# Editing a nanobody against a bacterial ArsR family transcriptional regulator

The target is a bacterial transcriptional regulator of the ArsR family: MNRLIVLKALSNKNRLQILEWLKEPSKHFTSSHCDVSTDGVCVGLIEQKIGLSQSTVSQYLLQLQQAGLIIMERRGQWTYYKLNKPFISDFMDQLKNAL

The starting binder is a nanobody, numbered sequentially along its chain: QVQLQESGGGLVQAGGSLRLSCAASERAFSNYYMGWFRQGPGKEREFAAAISPFGTKTYYADSVKGRFTISRDNDKNTVYLQMNSLKPDDTAVYYCAAGRYFPDDDYRSMYNADYWGQGTQVTVSS

The predicted pose of the binder on its target:
């Protein structure tokens, strides 16, 4: 059940790219507002870097969040995203054990 | 809405075993860390055990480590607590809990879990 939801969320080139950037956010993003490696990456930085419409990026981020792959935190008017590393590790170990 | 319902509590002699179950709604179970807490007479609620969403990581309080085993069946949306070598000090109401995030591998964040069951009584007589 939840394994398939994760696999479906991973089946997109752009969503994978977002995850790869969020693995090393300070390498790919700079923010004067916060520390991207501890506080997360705001949606605007992701939109700017990927070059897709705001609605498309928001849909991708929702899909990743609903699958458990990223964490969304809201601070004031800003929305931040970071990788859910413990969840991903748990998923990868379960997948390895199942196959 | 997330619903958690514990079962399997009861009266048992010291040295005996019990298996607790916690049935969860499908939405409460997927992508959730599941845990067990307990509250003895006149005591604060304390952490007993937790398990990661896919079941590959487990965490135990020192007081139960080696005696209790947490497991989960994601097809049945159920988490279990196998309790062996029970002692009178294990007497408590046992609560199931569900949390969506377990930051920094700190199981103590489960004290602020999003959802809690109503509890099941375990009584261990000497």
């Amino acid at each position: 059940m939840n394994r398939l939801i994760v696999l479906k969320a991973l089946s997109n080139k752009n969503r994978l790219q977002i995850l790869e950037w969020l693995k090393e956010p300070s390498k790919h993003f700079t923010s004067s507002h916060c520390d991207v490696s501890t506080d997360g990456v705001c949606v605007g930085l992701i939109e700017q870097k990927i070059g897709l419409s705001q609605s498309t990026v928001s849909q991708y981020l929702l899909q990743l969040q609903q699958a458990g792959l990223i964490i969304m935190e809201r601070r004031g008017q800003w929305t931040y995203y970071k990788l859910n590393k413990p969840f991903i590790s748990d998923f990868m170990d379960q997948l390895k054990n199942a196959l | 809405q997330v619903q958690l319902q514990e079962s399997g509590g009861g009266l048992v002699q010291a040295g005996g075993s019990l298996r607790l179950s916690c049935a969860a709604s499908e939405r409460a179970f997927s992508n959730y860390y599941m845990g067990w807490f307990r509250q003895g007479p006149g005591k604060e609620r304390e952490f007993a055990a937790a398990i990661s969403p896919f079941g590959t990581k487990t965490y135990y309080a020192d007081s139960v480590k080696g005696r209790f085993t947490i497991s989960r069946d994601n097809d049945k949306n159920t988490v279990y607590l196998q309790m062996n070598s029970l002692k009178p000090d294990d007497t408590a109401v046992y609560y199931c809990a569900a949390g969506r995030y377990f930051p920094d591998d700190d199981y103590r964040s489960m004290y602020n879990a999003d959802y809690w069951g109503q509890g099941t009584q375990v009584t261990v007589s000497s």

All structures and binding outcomes here are computed rather than measured, and may be mistaken.

1. Is the p.Ser52Gly + p.Phe54Tyr version a better binder than the incumbent, the best design so far and for now the starting nanobody? No, it is predicted to be poorer. In the binder's CDR2 loop, Ser52 hydrogen-bonds to target Asp90, while Phe54 lies against target Asn2, Phe87, Asp90, Phe91 and Gln94. Glycine removes a hydroxyl and tyrosine adds one beside two target aromatic rings. Either could matter, and the variant has no reliable pose to distinguish them.

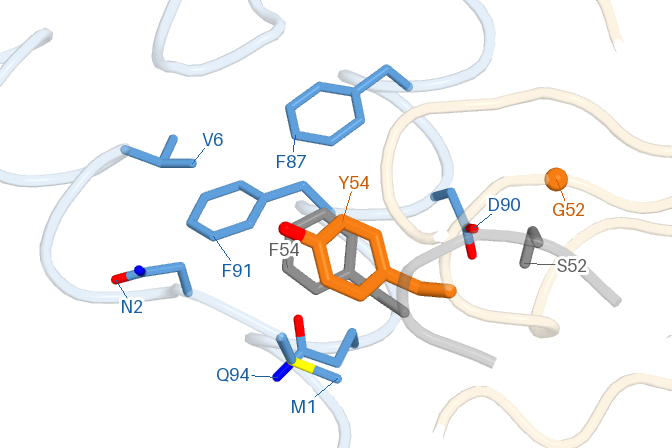
The p.Ser52Gly + p.Phe54Tyr edits near target Phe87, Asp90, Phe91 and Gln94, with old side chains gray, new ones orange and target residues blue. In every panel, a dashed line is a polar contact in that particular model; the description keeps to bonds found in a majority of the models.

2. Does p.Phe54Leu + p.Phe102Ile tend to improve or spoil binding? It is predicted to spoil it. Both edits trade an aromatic ring for a branched aliphatic group, and the variant cannot be placed with confidence. Binder Phe54 has broad contacts to lose, whereas Phe102 in CDR3 only grazes target Pro86. That makes position 54 the likelier cause, though this step cannot separate them.

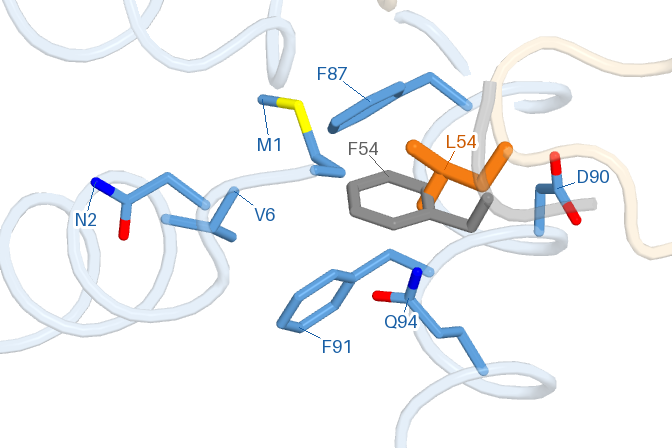
The p.Phe54Leu edit among target Asn2, Phe87, Asp90, Phe91 and Gln94.

3. What is the call on p.Asn31Ser + p.Tyr33Met: keep, cut or indifferent? Cut; predicted binding worsens. In CDR1, binder Asn31 hydrogen-bonds to the backbone of target Gln66 and rests on Phe87, while binder Tyr33 brushes target Pro86 and Phe87. Serine may be too short for that bond, or methionine may replace the ring badly. The new contacts are too uncertain to say.

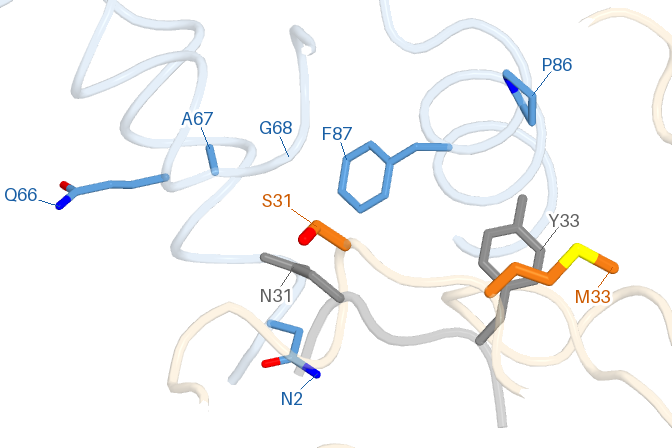
The p.Asn31Ser + p.Tyr33Met edits near target Gln66, Pro86 and Phe87.

4. If p.Phe54Leu were the only difference from the incumbent, would binding remain the same? No, it is expected to decrease. This edit suffices without any change at binder position 102, and it leaves no dependable pose. Leucine is still hydrophobic, so the target patch around Phe87 and Phe91 seems to need more than that, probably the breadth and flatness of a ring.

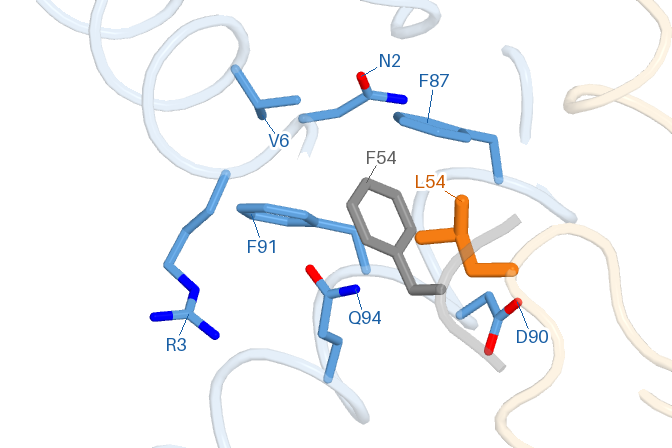
The p.Phe54Leu edit beside target Phe87, Asp90, Phe91 and Gln94.

5. Is p.Arg100Leu + p.Pro103Arg a gain or a loss for binding? Seemingly a loss, as modelled. In CDR3, binder Arg100 only skims target Gln66 and Pro103 has no lasting contact, so the old contacts explain little, and the new ones are unresolved. Proline restricts the backbone, and replacing it might loosen the loop, but neither edit is tested alone here.

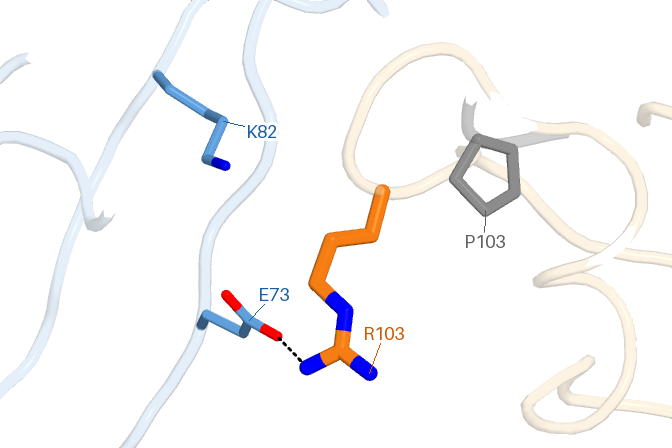
The p.Pro103Arg edit near target Glu73 and Lys82.

6. Is the p.Ser52Thr version a better binder than the incumbent? No, they are predicted to be on par. Threonine retains a hydroxyl and, like the binder's serine, hydrogen-bonds to target Asp90, though it lacks serine's additional packing there. Its extra methyl seems tolerated without adding anything, and the incumbent stays.

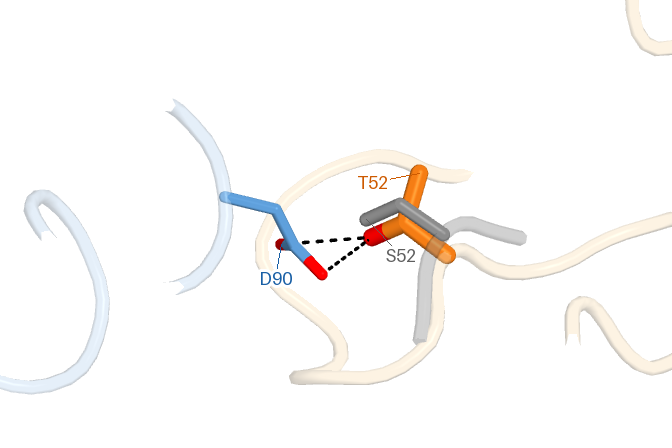
The p.Ser52Thr edit beside target Asp90.

7. Does p.Gly99Leu + p.Tyr107Glu tend to improve or spoil binding? It is predicted to improve it, and both edits enter the incumbent. Neither of these binder CDR3 positions holds a steady contact with the target before or after, so direct contacts do not explain the gain. Replacing flexible glycine could steady the loop, and glutamate changes its charge, but the credit belongs to the pair.

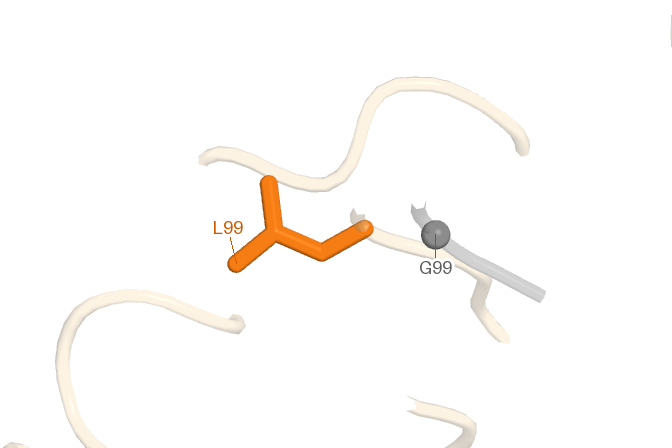
The p.Gly99Leu edit, with no target residue near enough to draw.

8. Should p.Tyr33Met + p.Lys57Asn be kept, cut or met with indifference? Cut; predicted binding worsens sharply, with no trustworthy pose. Binder Lys57 in CDR2 starts out with a hydrogen bond to target Ser89 and a salt bridge to Asp93, but in this incumbent it only grazes those residues and Asp90. Asparagine removes a positive charge near two aspartates, which may still matter. Binder Tyr33, lightly touching target Pro86 and Phe87, is also replaced in step 3, but never alone.

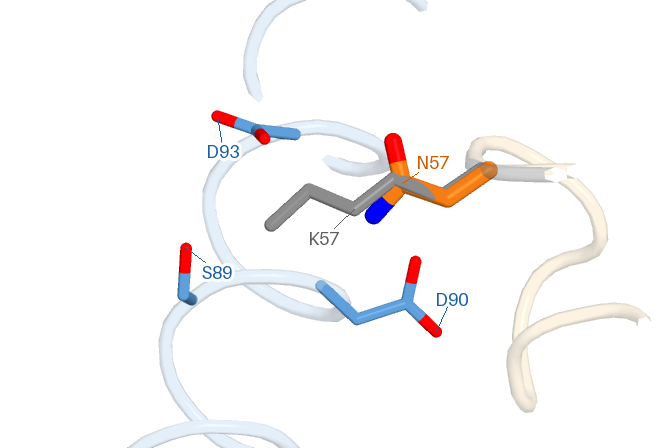
The p.Lys57Asn edit, laid onto the incumbent's pose, near target Ser89, Asp90 and Asp93.

9. With p.Ser52Gly as the only difference from the incumbent, would binding remain the same? No, it is expected to fall steeply. Glycine has no side chain to hydrogen-bond with target Asp90, and the binder no longer settles convincingly on the target. Since threonine preserves both the bond and the predicted binding, the hydroxyl is probably what counts.

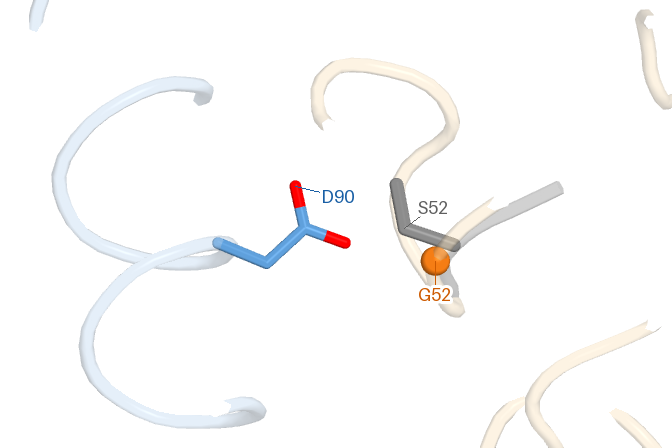
The p.Ser52Gly edit beside target Asp90.

10. Is p.Phe54Val a gain or a loss for binding? Seemingly a large loss in the prediction. Valine is smaller than leucine and unlikely to span the target's Phe87, Phe91 and Gln94 as the binder's ring does. The variant's placement is uncertain, but this second isolated edit supports the idea that an aliphatic side chain cannot fill the site.

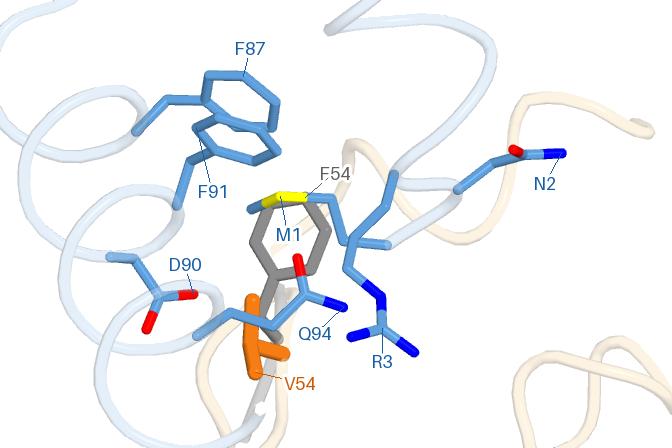
The p.Phe54Val edit among target Asn2, Phe87, Asp90, Phe91 and Gln94.

11. Is the p.Ser52His version a better binder than the incumbent? No, it is predicted to be far poorer, and no credible pose emerges. Histidine can donate hydrogen bonds, but its ring is probably too bulky for the spot where binder Ser52 meets target Asp90. Taken with glycine and threonine, it suggests that this position needs a donor that is also small.

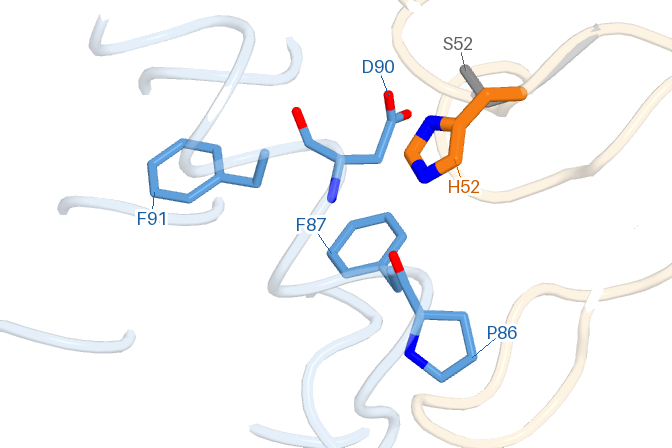
The p.Ser52His edit, laid onto the incumbent's pose, near target Pro86, Phe87, Asp90 and Phe91.

12. Does p.Phe54Tyr + p.Arg100Asn tend to improve or spoil binding? It is predicted to spoil it badly, leaving the new contacts unknown. Binder Arg100 now rests against target Ile71, which short, polar asparagine may cover poorly. Tyrosine keeps the ring at binder position 54 but may push a hydroxyl into the patch by target Phe87 and Phe91. As in step 1, it has a companion edit, so its own effect remains open.

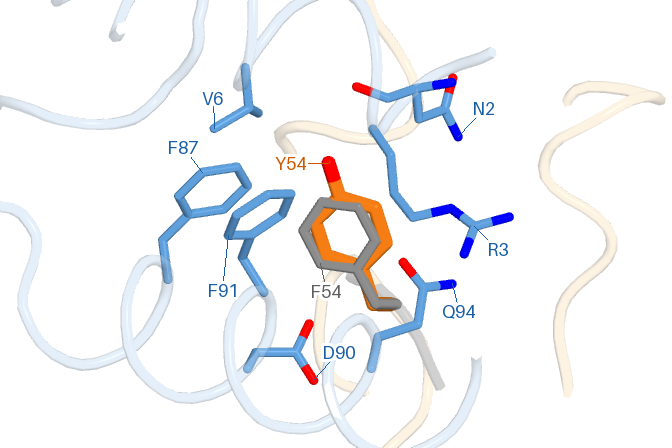
The p.Phe54Tyr edit beside target Phe87, Asp90, Phe91 and Gln94.

13. What is the call on p.Phe54Val + p.Asp105Arg: keep, cut or indifferent? Cut; computed binding becomes much worse, and the pose is unreliable. Valine alone does comparable damage in step 10, presumably by uncovering target Phe87 and Phe91. Binder Asp105 in CDR3 has no persistent target contact, and all that can be said of reversing its charge is that it brings no rescue.

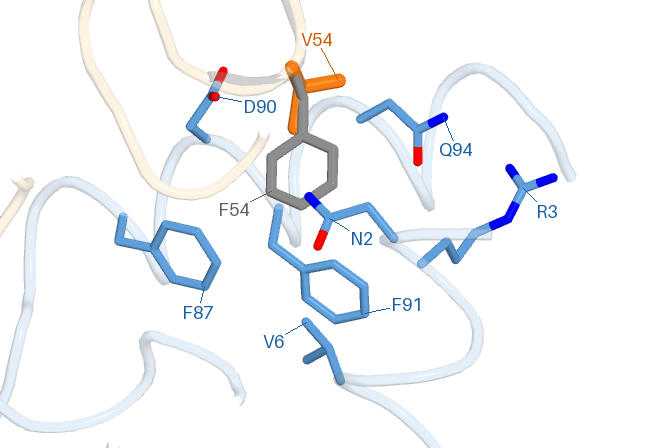
The p.Phe54Val edit, laid onto the incumbent's pose, near target Phe87, Asp90, Phe91 and Gln94.

14. If p.Ala28Thr + p.Gly55Ala were the only difference from the incumbent, would binding remain the same? No, it is expected to increase, and both edits are carried forward. In CDR1, binder Thr28 lightly touches target Gln66, where alanine has no steady contact. In CDR2, Ala55 grazes target Asp90 just as glycine does, while neighboring Thr56 loses its backbone hydrogen bond to Asp90. These contacts hardly explain the gain. Alanine may stiffen the turn, but neither edit is isolated.

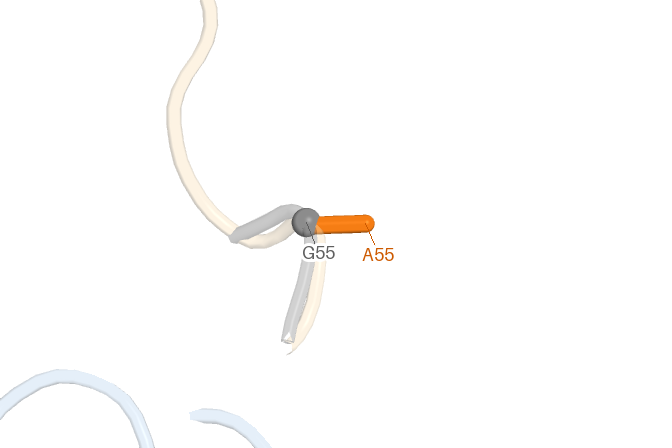
The p.Gly55Ala edit, with no target residue near enough to draw.

15. Is p.Phe54Gln + p.Thr56Val a gain or a loss for binding? Seemingly a heavy loss, as computed. Binder Thr56 hydrogen-bonds to target Asp90 and lies against Asp93 and Gln94, and valine has a similar shape without the hydroxyl. Glutamine meanwhile puts a polar amide where the binder's ring meets target Phe87 and Phe91. Either change could undo the CDR2 contacts, and no firm pose shows which does.

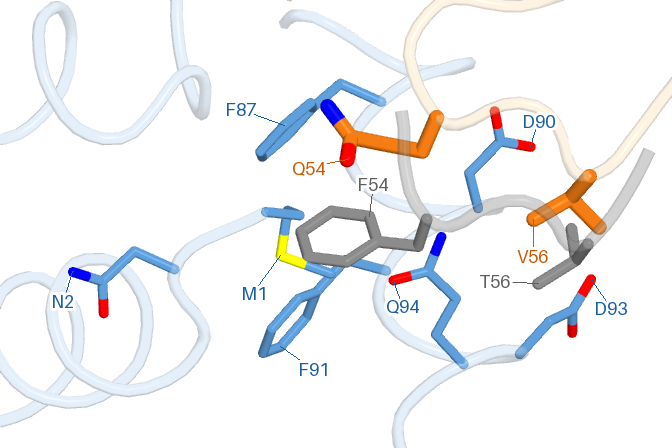
The p.Phe54Gln + p.Thr56Val edits near target Phe87, Asp90, Phe91, Asp93 and Gln94.

16. Is the p.Phe54Asn + p.Tyr101Glu version a better binder than the incumbent? No, it is predicted to be much poorer and cannot be positioned reliably. Binder Tyr101 in CDR3 lies against target Ile71, Lys82 and Pro86. Glutamate might pair with the lysine but offers little to the two nonpolar residues, and asparagine seems similarly ill suited to target Phe87 and Phe91. Two rings go at once, so the blame cannot be divided.

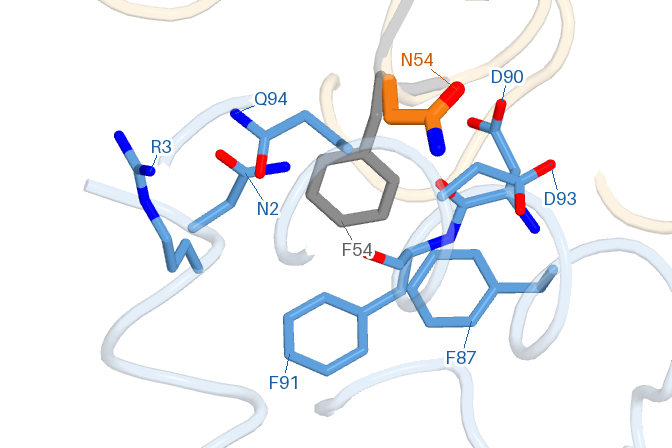
The p.Phe54Asn edit, laid onto the incumbent's pose, near target Phe87, Asp90, Phe91 and Gln94.

17. Does p.Arg100Leu tend to improve or spoil binding? It is predicted to improve it, and the edit joins the incumbent. Like arginine, binder Leu100 packs against target Ile71, and its backbone gains a hydrogen bond to target Asn84. A compact hydrophobic side chain plausibly suits isoleucine and lets the loop sit closer. The loss in step 5 may therefore come from p.Pro103Arg, although the surrounding binder has also changed since then.

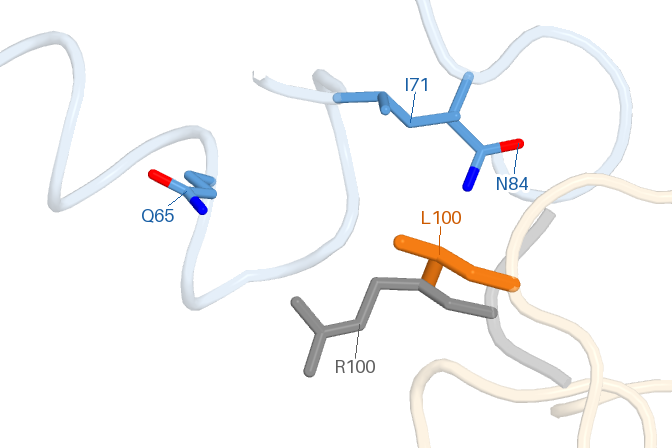
The p.Arg100Leu edit near target Gln65, Ile71 and Asn84.

The best design overall carries p.Ala28Thr + p.Gly55Ala + p.Gly99Leu + p.Arg100Leu + p.Tyr107Glu. It is predicted to bind far better than the start, with moderate confidence in the modelled interface.

Its sequence is: QVQLQESGGGLVQAGGSLRLSCAASERTFSNYYMGWFRQGPGKEREFAAAISPFATKTYYADSVKGRFTISRDNDKNTVYLQMNSLKPDDTAVYYCAALLYFPDDDERSMYNADYWGQGTQVTVSS

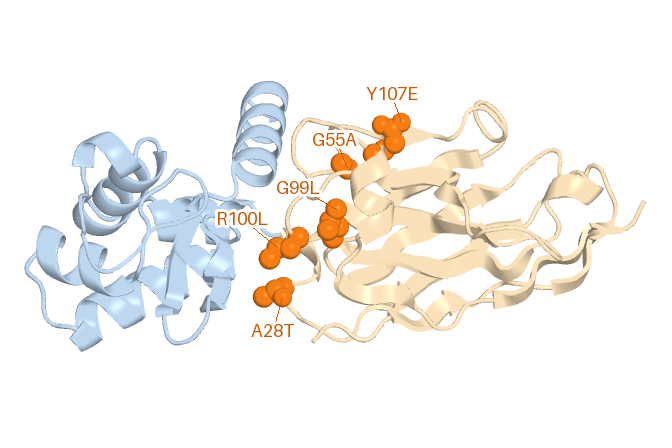
The whole final complex, with the target pale blue, the binder pale orange and side chains that differ from the start as orange spheres.

The predictions favor a binder whose CDR2 grips the target helix bearing Phe87, Asp90, Phe91, Asp93 and Gln94. They favor phenylalanine at binder position 54, supported by Pro53, and a small hydroxyl side chain, serine or threonine, at position 52 to bond with target Asp90. Binder Thr56 offers Asp90 another hydrogen bond and seems worth retaining, though it is never tested alone.

Along the target's strands, the predictions favor leucine at binder position 100 against Ile71, with its backbone reaching Asn84 in an adjoining loop. The best model also keeps the binder's Tyr101 ring on target Ile71, Lys82 and Pro86, its Tyr33 ring on Pro86, and its Asn31 amide bonded to the backbone of Gln66. Evidence for those three comes only from contacts and paired edits, and Thr28, Ala55, Leu99 and Glu107 are likewise favored only in their pairs.

The clearest things to avoid, by these predictions, are leucine or valine at binder position 54 and glycine or histidine at position 52. Tyrosine, glutamine and asparagine at 54, and arginine at 103, are also suspect, though each appears only alongside another edit.